The starting design was an 80-residue minibinder set against an HMA domain-containing protein.

Target sequence: MAIEVAQVSIENINDAEGLESVMTALKNITGVTAIELDTDRHTALVRYDATRTSIHAFTAAISMVDYVTQPFPIDAPQNPRHHD

Starting binder sequence: SLNMTPEELAERLERAKRAAKSDRALVRIVAELFRALGVEVGPEMKEEPPGFRDVVEGNIEILRQRAARRAAAAGAARLQ

Predicted starting complex, target first:
């Protein structure tokens, strides 16, 4: 067991629902033992077992939260009548 | 372009989780899904993110929570 702490950016996630989603996503990763959000610095501090997980999982988790909590661009590029 | 609800995306992620034989395969399936939705996938979705299944599971839970909040809000409005 090799307990380490990683600092990961959450700059694109600044609302309460999004921050709760970050906690949910990181908490679900096997090997994560503690999470502290630093909203002033827009970072999350993640304590983890480096033999079981790594910072790559945390950055992927945060990016995926960003994807699933944004309005999908499902309708945004759907303007075939582009008028000035 | 694809119309997709939080419930539908959660179901597609669930299918990807069950179909993928490895974390690498899961990353590929999920990245293709987001690209089809018009999302620009960043470099952190590269190969070899150990524990990516846990990431997908957490995001399925997030999407289901969002769907439940939408349903509760709609129900509350009708109770007015």
């Amino acid at each position: 067991m090799a307990i380490e702490v990683a600092q990961v950016s959450i700059e694109n996630i600044n609302d309460a629902e999004g921050l709760e989603s970050v906690m949910t996503a990181l908490k679900n990763i096997t090997g994560v033992t503690a999470i502290e959000l630093d909203t002033d610095r827009h970072t999350a501090l993640v304590r983890y077992d480096a033999t079981r997980t790594s910072i790559h999982a945390f950055t992927a988790a945060i990016s995926m939260v960003d994807y699933v909590t944004q309005p999908f661009p499902i309708d945004a590029p759907q303007n075939p009548r582009h008028h000035d | 372009s694809l119309n997709m609800t939080p419930e539908e995306l959660a179901e597609r992620l669930e299918r990807a989780k069950r179909a993928a034989k490895s974390d690498r395969a899961l990353v590929r399936i999920v990245a293709e899904l987001f690209r089809a939705l018009g999302v620009e996938v960043g470099p952190e979705m590269k190969e070899e993110p150990p524990g990516f299944r846990d990431v997908v599971e957490g995001n399925i839970e997030i999407l289901r929570q969002r769907a439940a909040r939408r349903a509760a809000a709609a129900g509350a409005a009708r109770l007015q």

The binder's third helix lay across the target, with Asp54 at target residues Asn28 to Thr30 and Ile62 against Ser21 and Thr24. Its second helix and the following loop gathered around target Met64 and Tyr67, and its first helix reached Met64 and Phe72. All structures and outcomes here were computed, and none has been tested experimentally. Each variant was built on the best design so far and compared with it; swaps always refer to the binder.

The first variant carried D54S. Asp54 had rested against target Ile29 and hydrogen-bonded to Thr30, while its backbone bonded to Asn28. Predicted binding was weaker, and the swap was dropped. The serine variant could not be placed reliably on the target, so its contacts were unknown. A shorter, uncharged side chain may have been unable to maintain the bonds to Thr30.

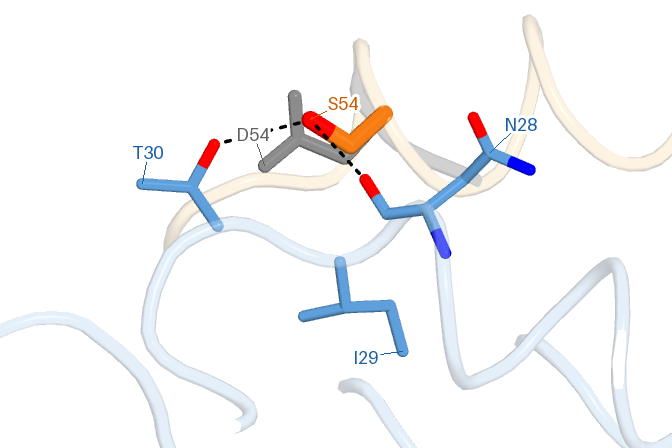
D54S beside target Asn28, Ile29 and Thr30, with the old side chain gray, the new one orange and target residues blue. Only one of the repeated predictions is pictured each time, with dashes for its possible hydrogen bonds; the description keeps to bonds found in a majority of the models.

M45F and I62V were introduced together. Met45, in the binder's loop, had touched target Tyr67, and Ile62 had met Ser21 and Thr24. The pair strengthened predicted binding, and both were carried forward. Phe45 reached Met64 as well as Tyr67, while Val62 kept isoleucine's partners. Binder Phe52 gained contact with Met64 as Leu13 and Val55 lost it. An aromatic ring plausibly suited this hydrophobic patch, but neither swap was tried alone.

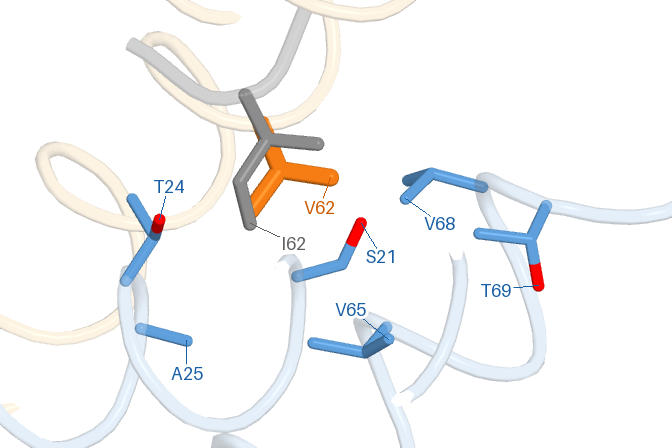
I62V with target Ser21, Thr24, Ala25, Val65, Val68 and Thr69.

Q65K replaced a third-helix glutamine that hydrogen-bonded to target Thr24. Predicted binding hardly moved, and Gln65 stayed. Lysine preserved that bond and added a salt bridge to Glu20, but binder Arg66 lost its bridge to Glu17, so the changes may have offset each other.

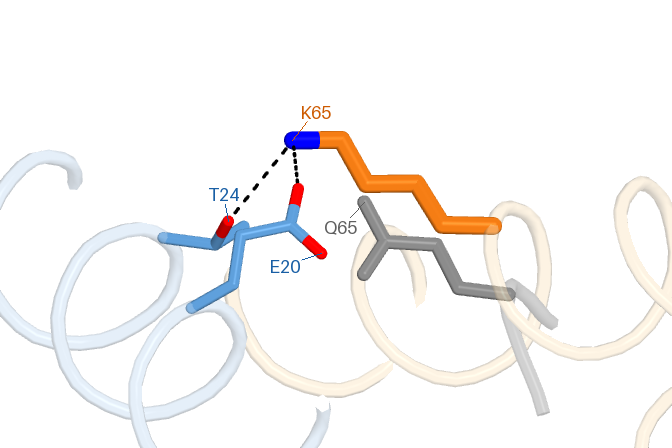
Q65K next to target Glu20 and Thr24.

The next variant combined E44H and V55M. Glu44 had lain against target Thr59, Ala60 and Ser63, hydrogen-bonding to Ser63 and Tyr67; Val55 had sat among Ile29, Ala57, Ala60 and Ala61. Predicted binding was far weaker, and neither swap was kept. No dependable binding arrangement emerged. Histidine may have disrupted the hydrogen bonds, or methionine may have crowded a site lined with small residues.

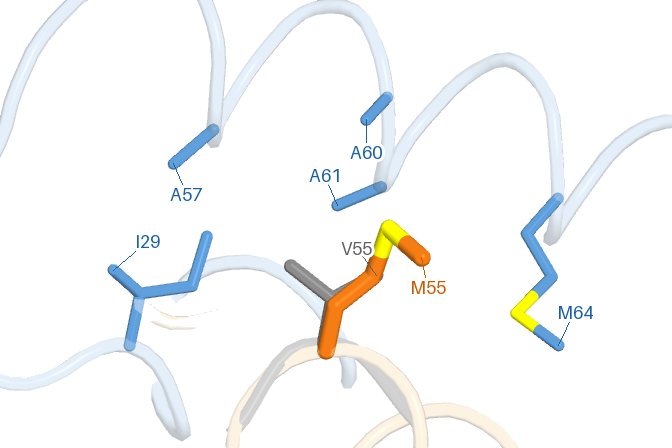
V55M among target Ile29, Ala57, Ala60, Ala61 and Met64.

F34I changed a second-helix residue that had contacted target Met64, Tyr67 and Val68. With this swap predicted binding was stronger, and it joined the best design so far. Ile34 touched only Tyr67, but binder Leu13 and Val30 now reached Met64, and Leu37 reached Pro71, although a few contacts elsewhere disappeared. Removing the bulky ring probably let the first two helices settle more closely against the target.

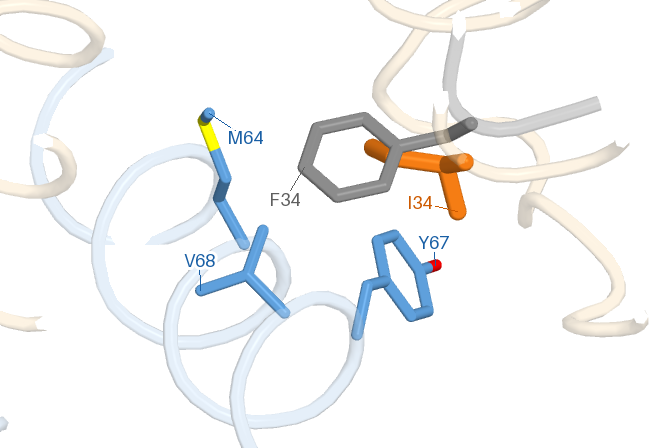
F34I with target Met64, Tyr67 and Val68.

In the binder's loop, V41P replaced a valine that by then only grazed target Tyr67. The variant was level in predicted binding and was not adopted. Proline was just as peripheral. Elsewhere, binder Arg69 gained a salt bridge to Glu20 while Val39 left Gln70 and Pro71, with no evident net effect.

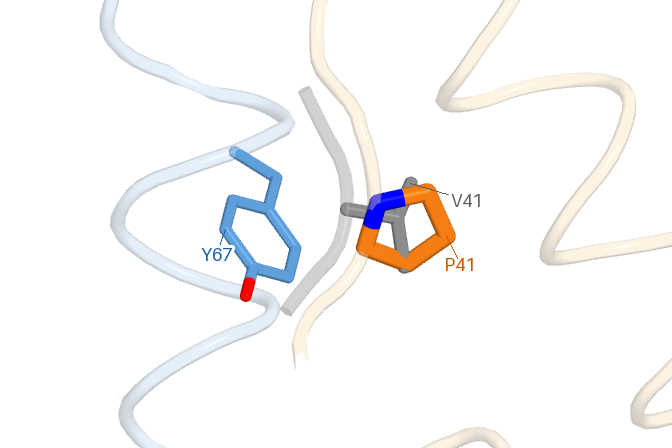
V41P near target Tyr67.

P6E altered the first helix where Pro6 leaned on target Phe72. Predicted binding remained about the same, so proline was retained. Glu6 also touched Phe72, presumably through the nonpolar part of its side chain. Binder Arg66 and Arg69 gained salt bridges to Glu17 and Glu20, perhaps balanced by Arg66 leaving Phe72 and Ile74, and Leu63 leaving Phe72.

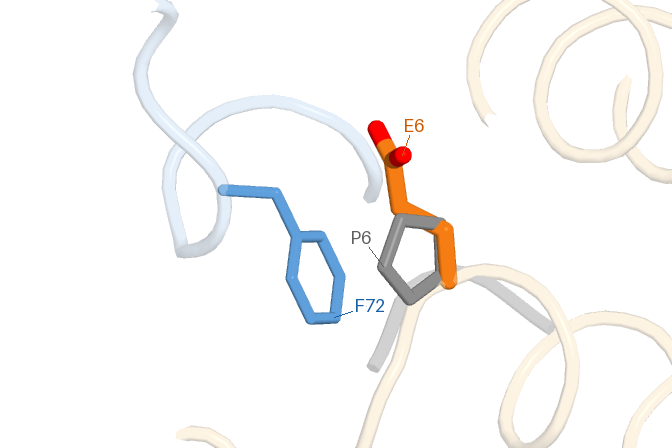
P6E beside target Phe72.

Leu37, which rested on target Pro71 from the second helix, was changed by L37I. This made little difference to predicted binding, and leucine stayed. Isoleucine kept the Pro71 contact, suggesting that either branching pattern could serve at this size. The Arg69 bridge to target Glu20 appeared again, without clear benefit.

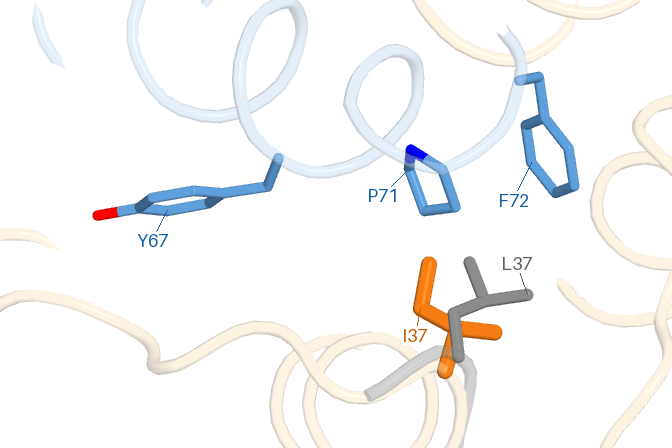
L37I with target Tyr67, Pro71 and Phe72.

E48P replaced a loop glutamate that made only glancing contact with target His56. Stronger predicted binding followed, and the swap was carried forward. Pro48 itself scarcely met His56, but its surroundings changed: binder Glu47 formed a backbone hydrogen bond to His56, Pro49 met Ala57, and Val55 contacted Ile29. Because proline restricts the backbone, it may have held the loop in a shape that fitted the target.

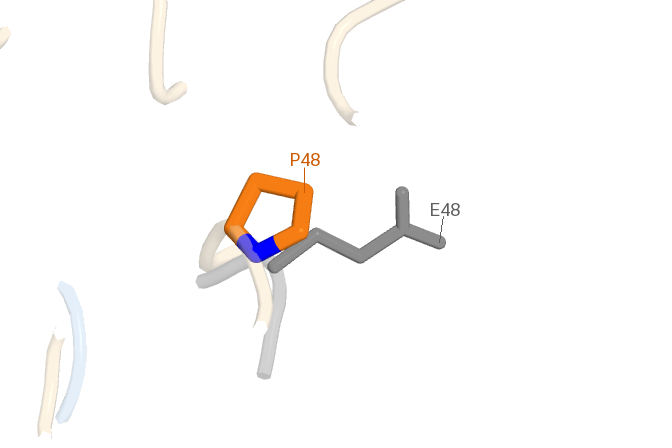
E48P, with no target residue close enough to be drawn.

R69K exchanged one positive side chain for another in the third helix. Arg69 had lain against target Glu17 and Ile74 and formed a salt bridge with Glu20. Predicted binding was essentially unchanged, and arginine remained. Lysine reproduced all these contacts, so a long, positively charged side chain appeared sufficient.

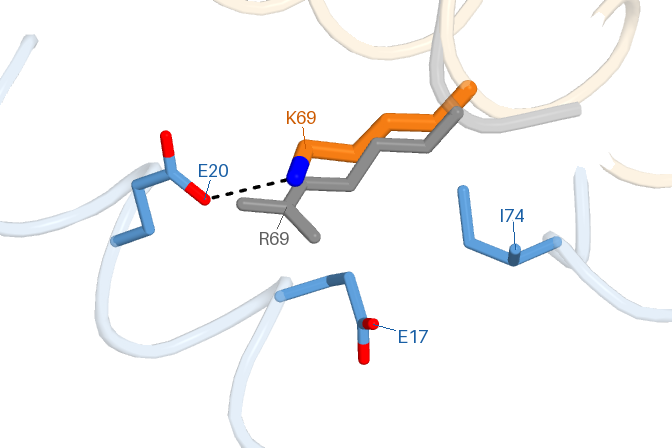
R69K with target Glu17, Glu20 and Ile74.

Another variant paired L63F with R70P. Leu63 had contacted target Val68 and Phe72, while Arg70 had lain against Phe72 and Ile74 and hydrogen-bonded to the Pro73 backbone. Together the swaps greatly weakened predicted binding and were discarded. The binder shifted, Phe63 kept only Val68, and Pro70 had no consistent partner. Binder Pro6, Leu37 and Val39 also lost contacts along target residues 70 to 72. Proline could have distorted the helix and phenylalanine could have been too bulky, but their effects were not separated.

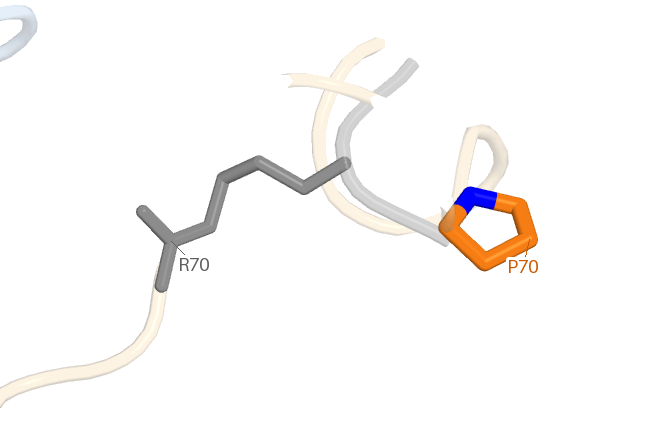
R70P, with the earlier binder superimposed on the variant's pose and no target residue near enough to be drawn.

R66H replaced an arginine that touched target Thr69, Phe72 and Ile74 and hydrogen-bonded to the backbones of Thr69 and Phe72. No appreciable change in predicted binding resulted, and Arg66 was kept. Histidine still met Thr69 and Ile74 and bonded to the Phe72 backbone, while binder Arg69 gained a bond to Ser21. Packing and hydrogen-bond donation may have mattered more here than a full positive charge.

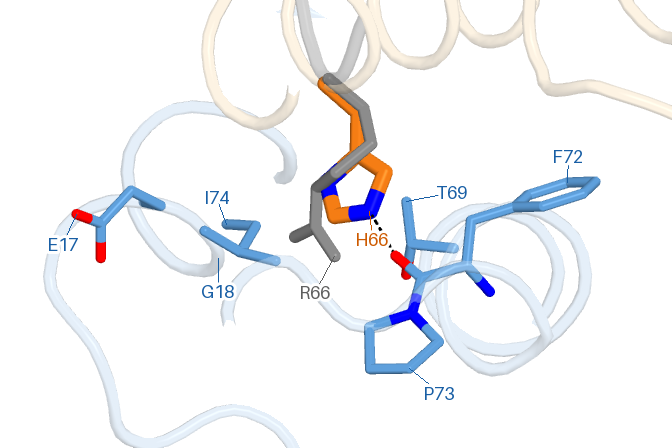
R66H among target Glu17, Gly18, Thr69, Phe72, Pro73 and Ile74.

P49F put an aromatic ring in place of the loop proline lying on target His56 and Ala57. Predicted binding was comparable, and the swap was not taken up. Phe49 kept both partners and added Ala60, but binder Glu47 lost its bond to His56, Val30 left Met64, and Val55 left Ala57. The extra surface apparently only compensated for these losses.

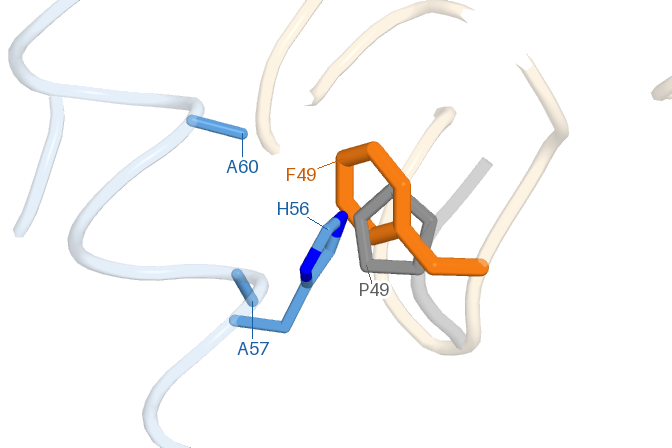
P49F against target His56, Ala57 and Ala60.

Near the binder's N-terminus, N3F changed an asparagine with no persistent target contact. Predicted binding became weaker, so Asn3 stayed. Phenylalanine found no lasting partner either, and binder Arg70 lost its bond to the Pro73 backbone. The contacts did not explain how one led to the other.

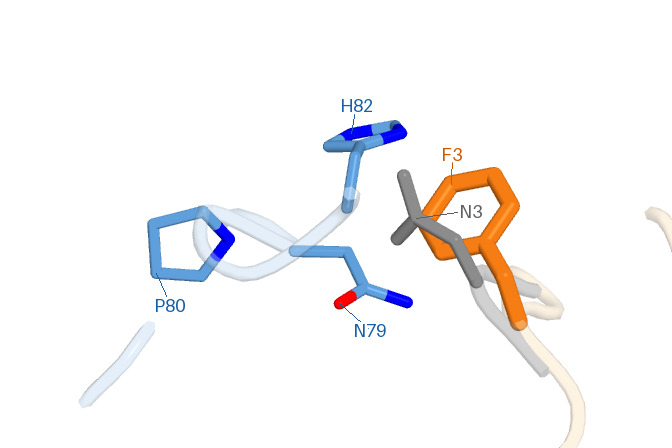
N3F with target Asn79, Pro80 and His82.

P49D was combined with E57D. Pro49 had rested on target His56 and Ala57, whereas Glu57, in the third helix, had only brushed Asn28. This variant had weaker predicted binding and was set aside. Asp57 remained marginal, Asp49 made only faint contact with proline's partners, and the backbone bonds from binder Glu44 and Glu47 to His56 vanished. Since phenylalanine had been tolerated, position 49 may have needed a nonpolar surface, though E57D could also have contributed.

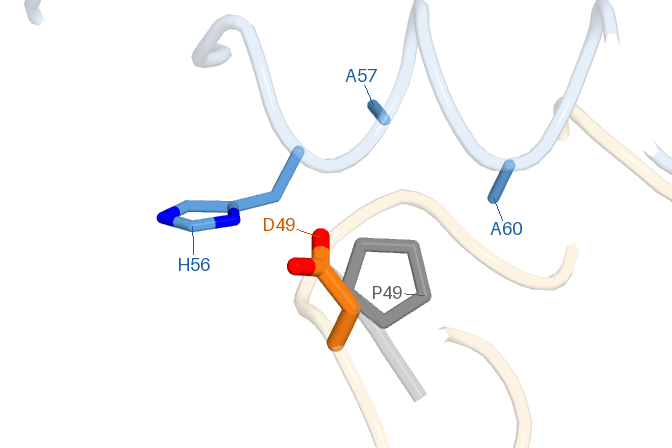
P49D near target His56, Ala57 and Ala60.

E44L and N59D were made together. Glu44 had contacted target Ala60 and Ser63, hydrogen-bonded to Ser63 and Tyr67, and bonded through its backbone to His56. Asn59 had lain against Met64 and Val65 and bonded to the backbones of Ala61 and Val65. Predicted binding fell sharply, and both swaps were rejected. The binder took a different position, with Leu44 just skimming Val68 and Asp59 touching Ala60 and bonding to Ser63. Leucine's side chain cannot hydrogen-bond, and aspartate lacks asparagine's amide donor, so either change might have dislodged the interface.

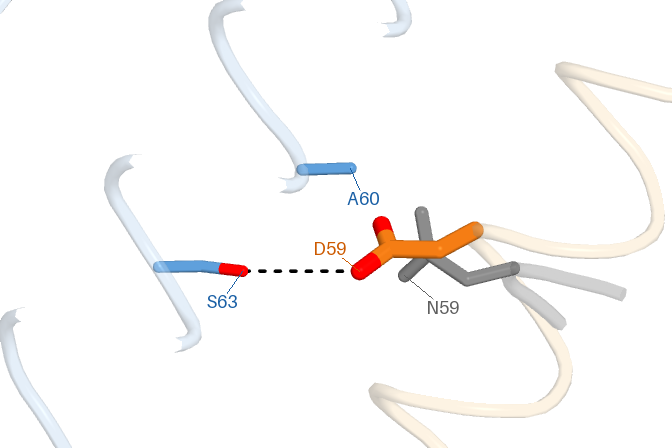
N59D with target Ala60 and Ser63, the earlier binder superimposed on the variant's pose.

N59F was a single swap of the same asparagine, which bonded to the target backbone at Ala61 and Val65. Much weaker predicted binding resulted, and Asn59 was retained. Phe59 touched Met64 and Val68 but made neither bond, and the binder's first helix lost contacts with Met64, Val68 and Phe72. Despite its hydrophobic surroundings, this site seemed to need a compact hydrogen-bond donor, which would also fit the aspartate result.

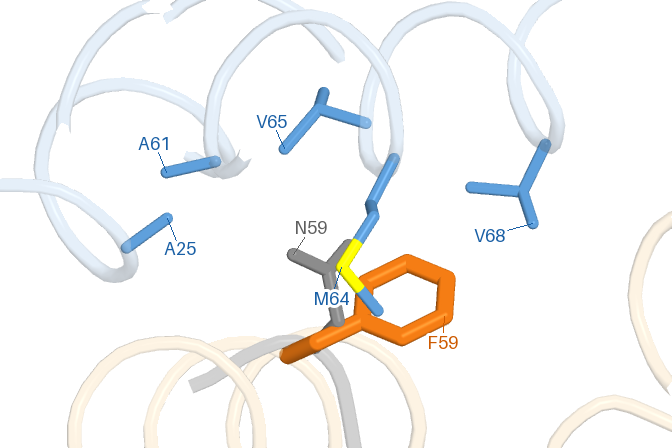
N59F among target Ala25, Ala61, Met64, Val65 and Val68.

L37V and L63I altered two leucines, the former touching target Pro71 and the latter Val68 and Phe72. Predicted binding was far weaker, and neither was adopted. Val37 had no regular target contact and Ile63 reached only Val68. Binder Arg66 gained a salt bridge to Glu17 but lost its bond to Phe72, and both it and Arg69 left Ile74. Valine may have been too short where isoleucine had sufficed, or Ile63 the wrong shape to reach Phe72; the pairing left this unresolved.

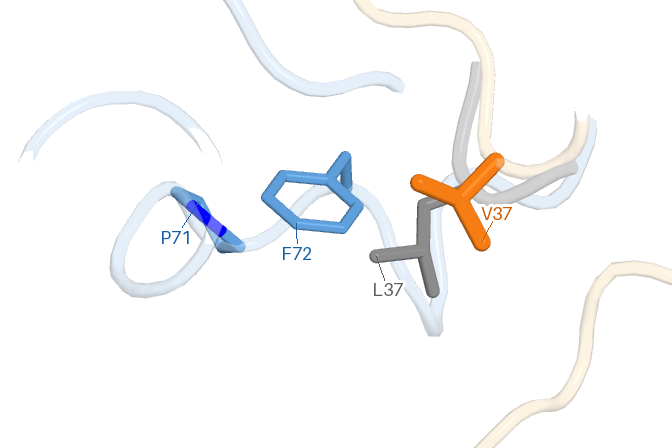
L37V beside target Pro71 and Phe72.

The best design overall carried F34I, M45F, E48P and I62V. Its predicted binding was far stronger than the starting design's, and its interface was modelled with confidence.

Final binder sequence: SLNMTPEELAERLERAKRAAKSDRALVRIVAELIRALGVEVGPEFKEPPPGFRDVVEGNIEVLRQRAARRAAAAGAARLQ

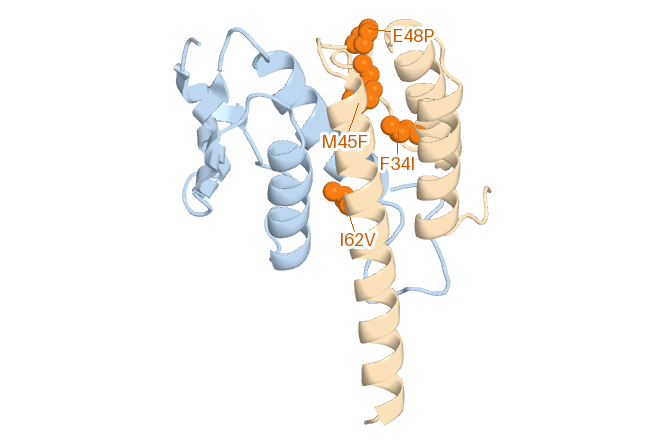
The whole final complex, with the target pale blue, the binder pale orange and side chains that differ from the start as orange spheres.

Taken together, the predictions favored close hydrophobic cover of target Met64, Tyr67, Val68 and Pro71 to Phe72. The binder supplied this through Leu9, Leu13, Val30, Leu63, leucine or isoleucine at 37, and isoleucine in preference to phenylalanine at 34. Phe45 and Val62 were favored as a pair. Near target His56 and Ala57, the predictions favored proline at binder position 48 and a nonpolar residue at 49.

They also favored specific polar anchors: binder Asp54 at target Thr30, and Asn59 against the Ala61 and Val65 backbone. Glu44, bonded to Ser63 and Tyr67, and the compact Val55 and helical Arg70 also appeared worth preserving, although these were changed only in pairs. Binder positions 6, 41, 65, 66 and 69 tolerated the alternatives tried, and extra salt bridges to target Glu17 or Glu20 brought no clear gain. The predictions argued against shortening Asp54, placing phenylalanine at 59 or 3, and combinations that put proline into the third helix or pulled the binder away from target Pro71 to Ile74.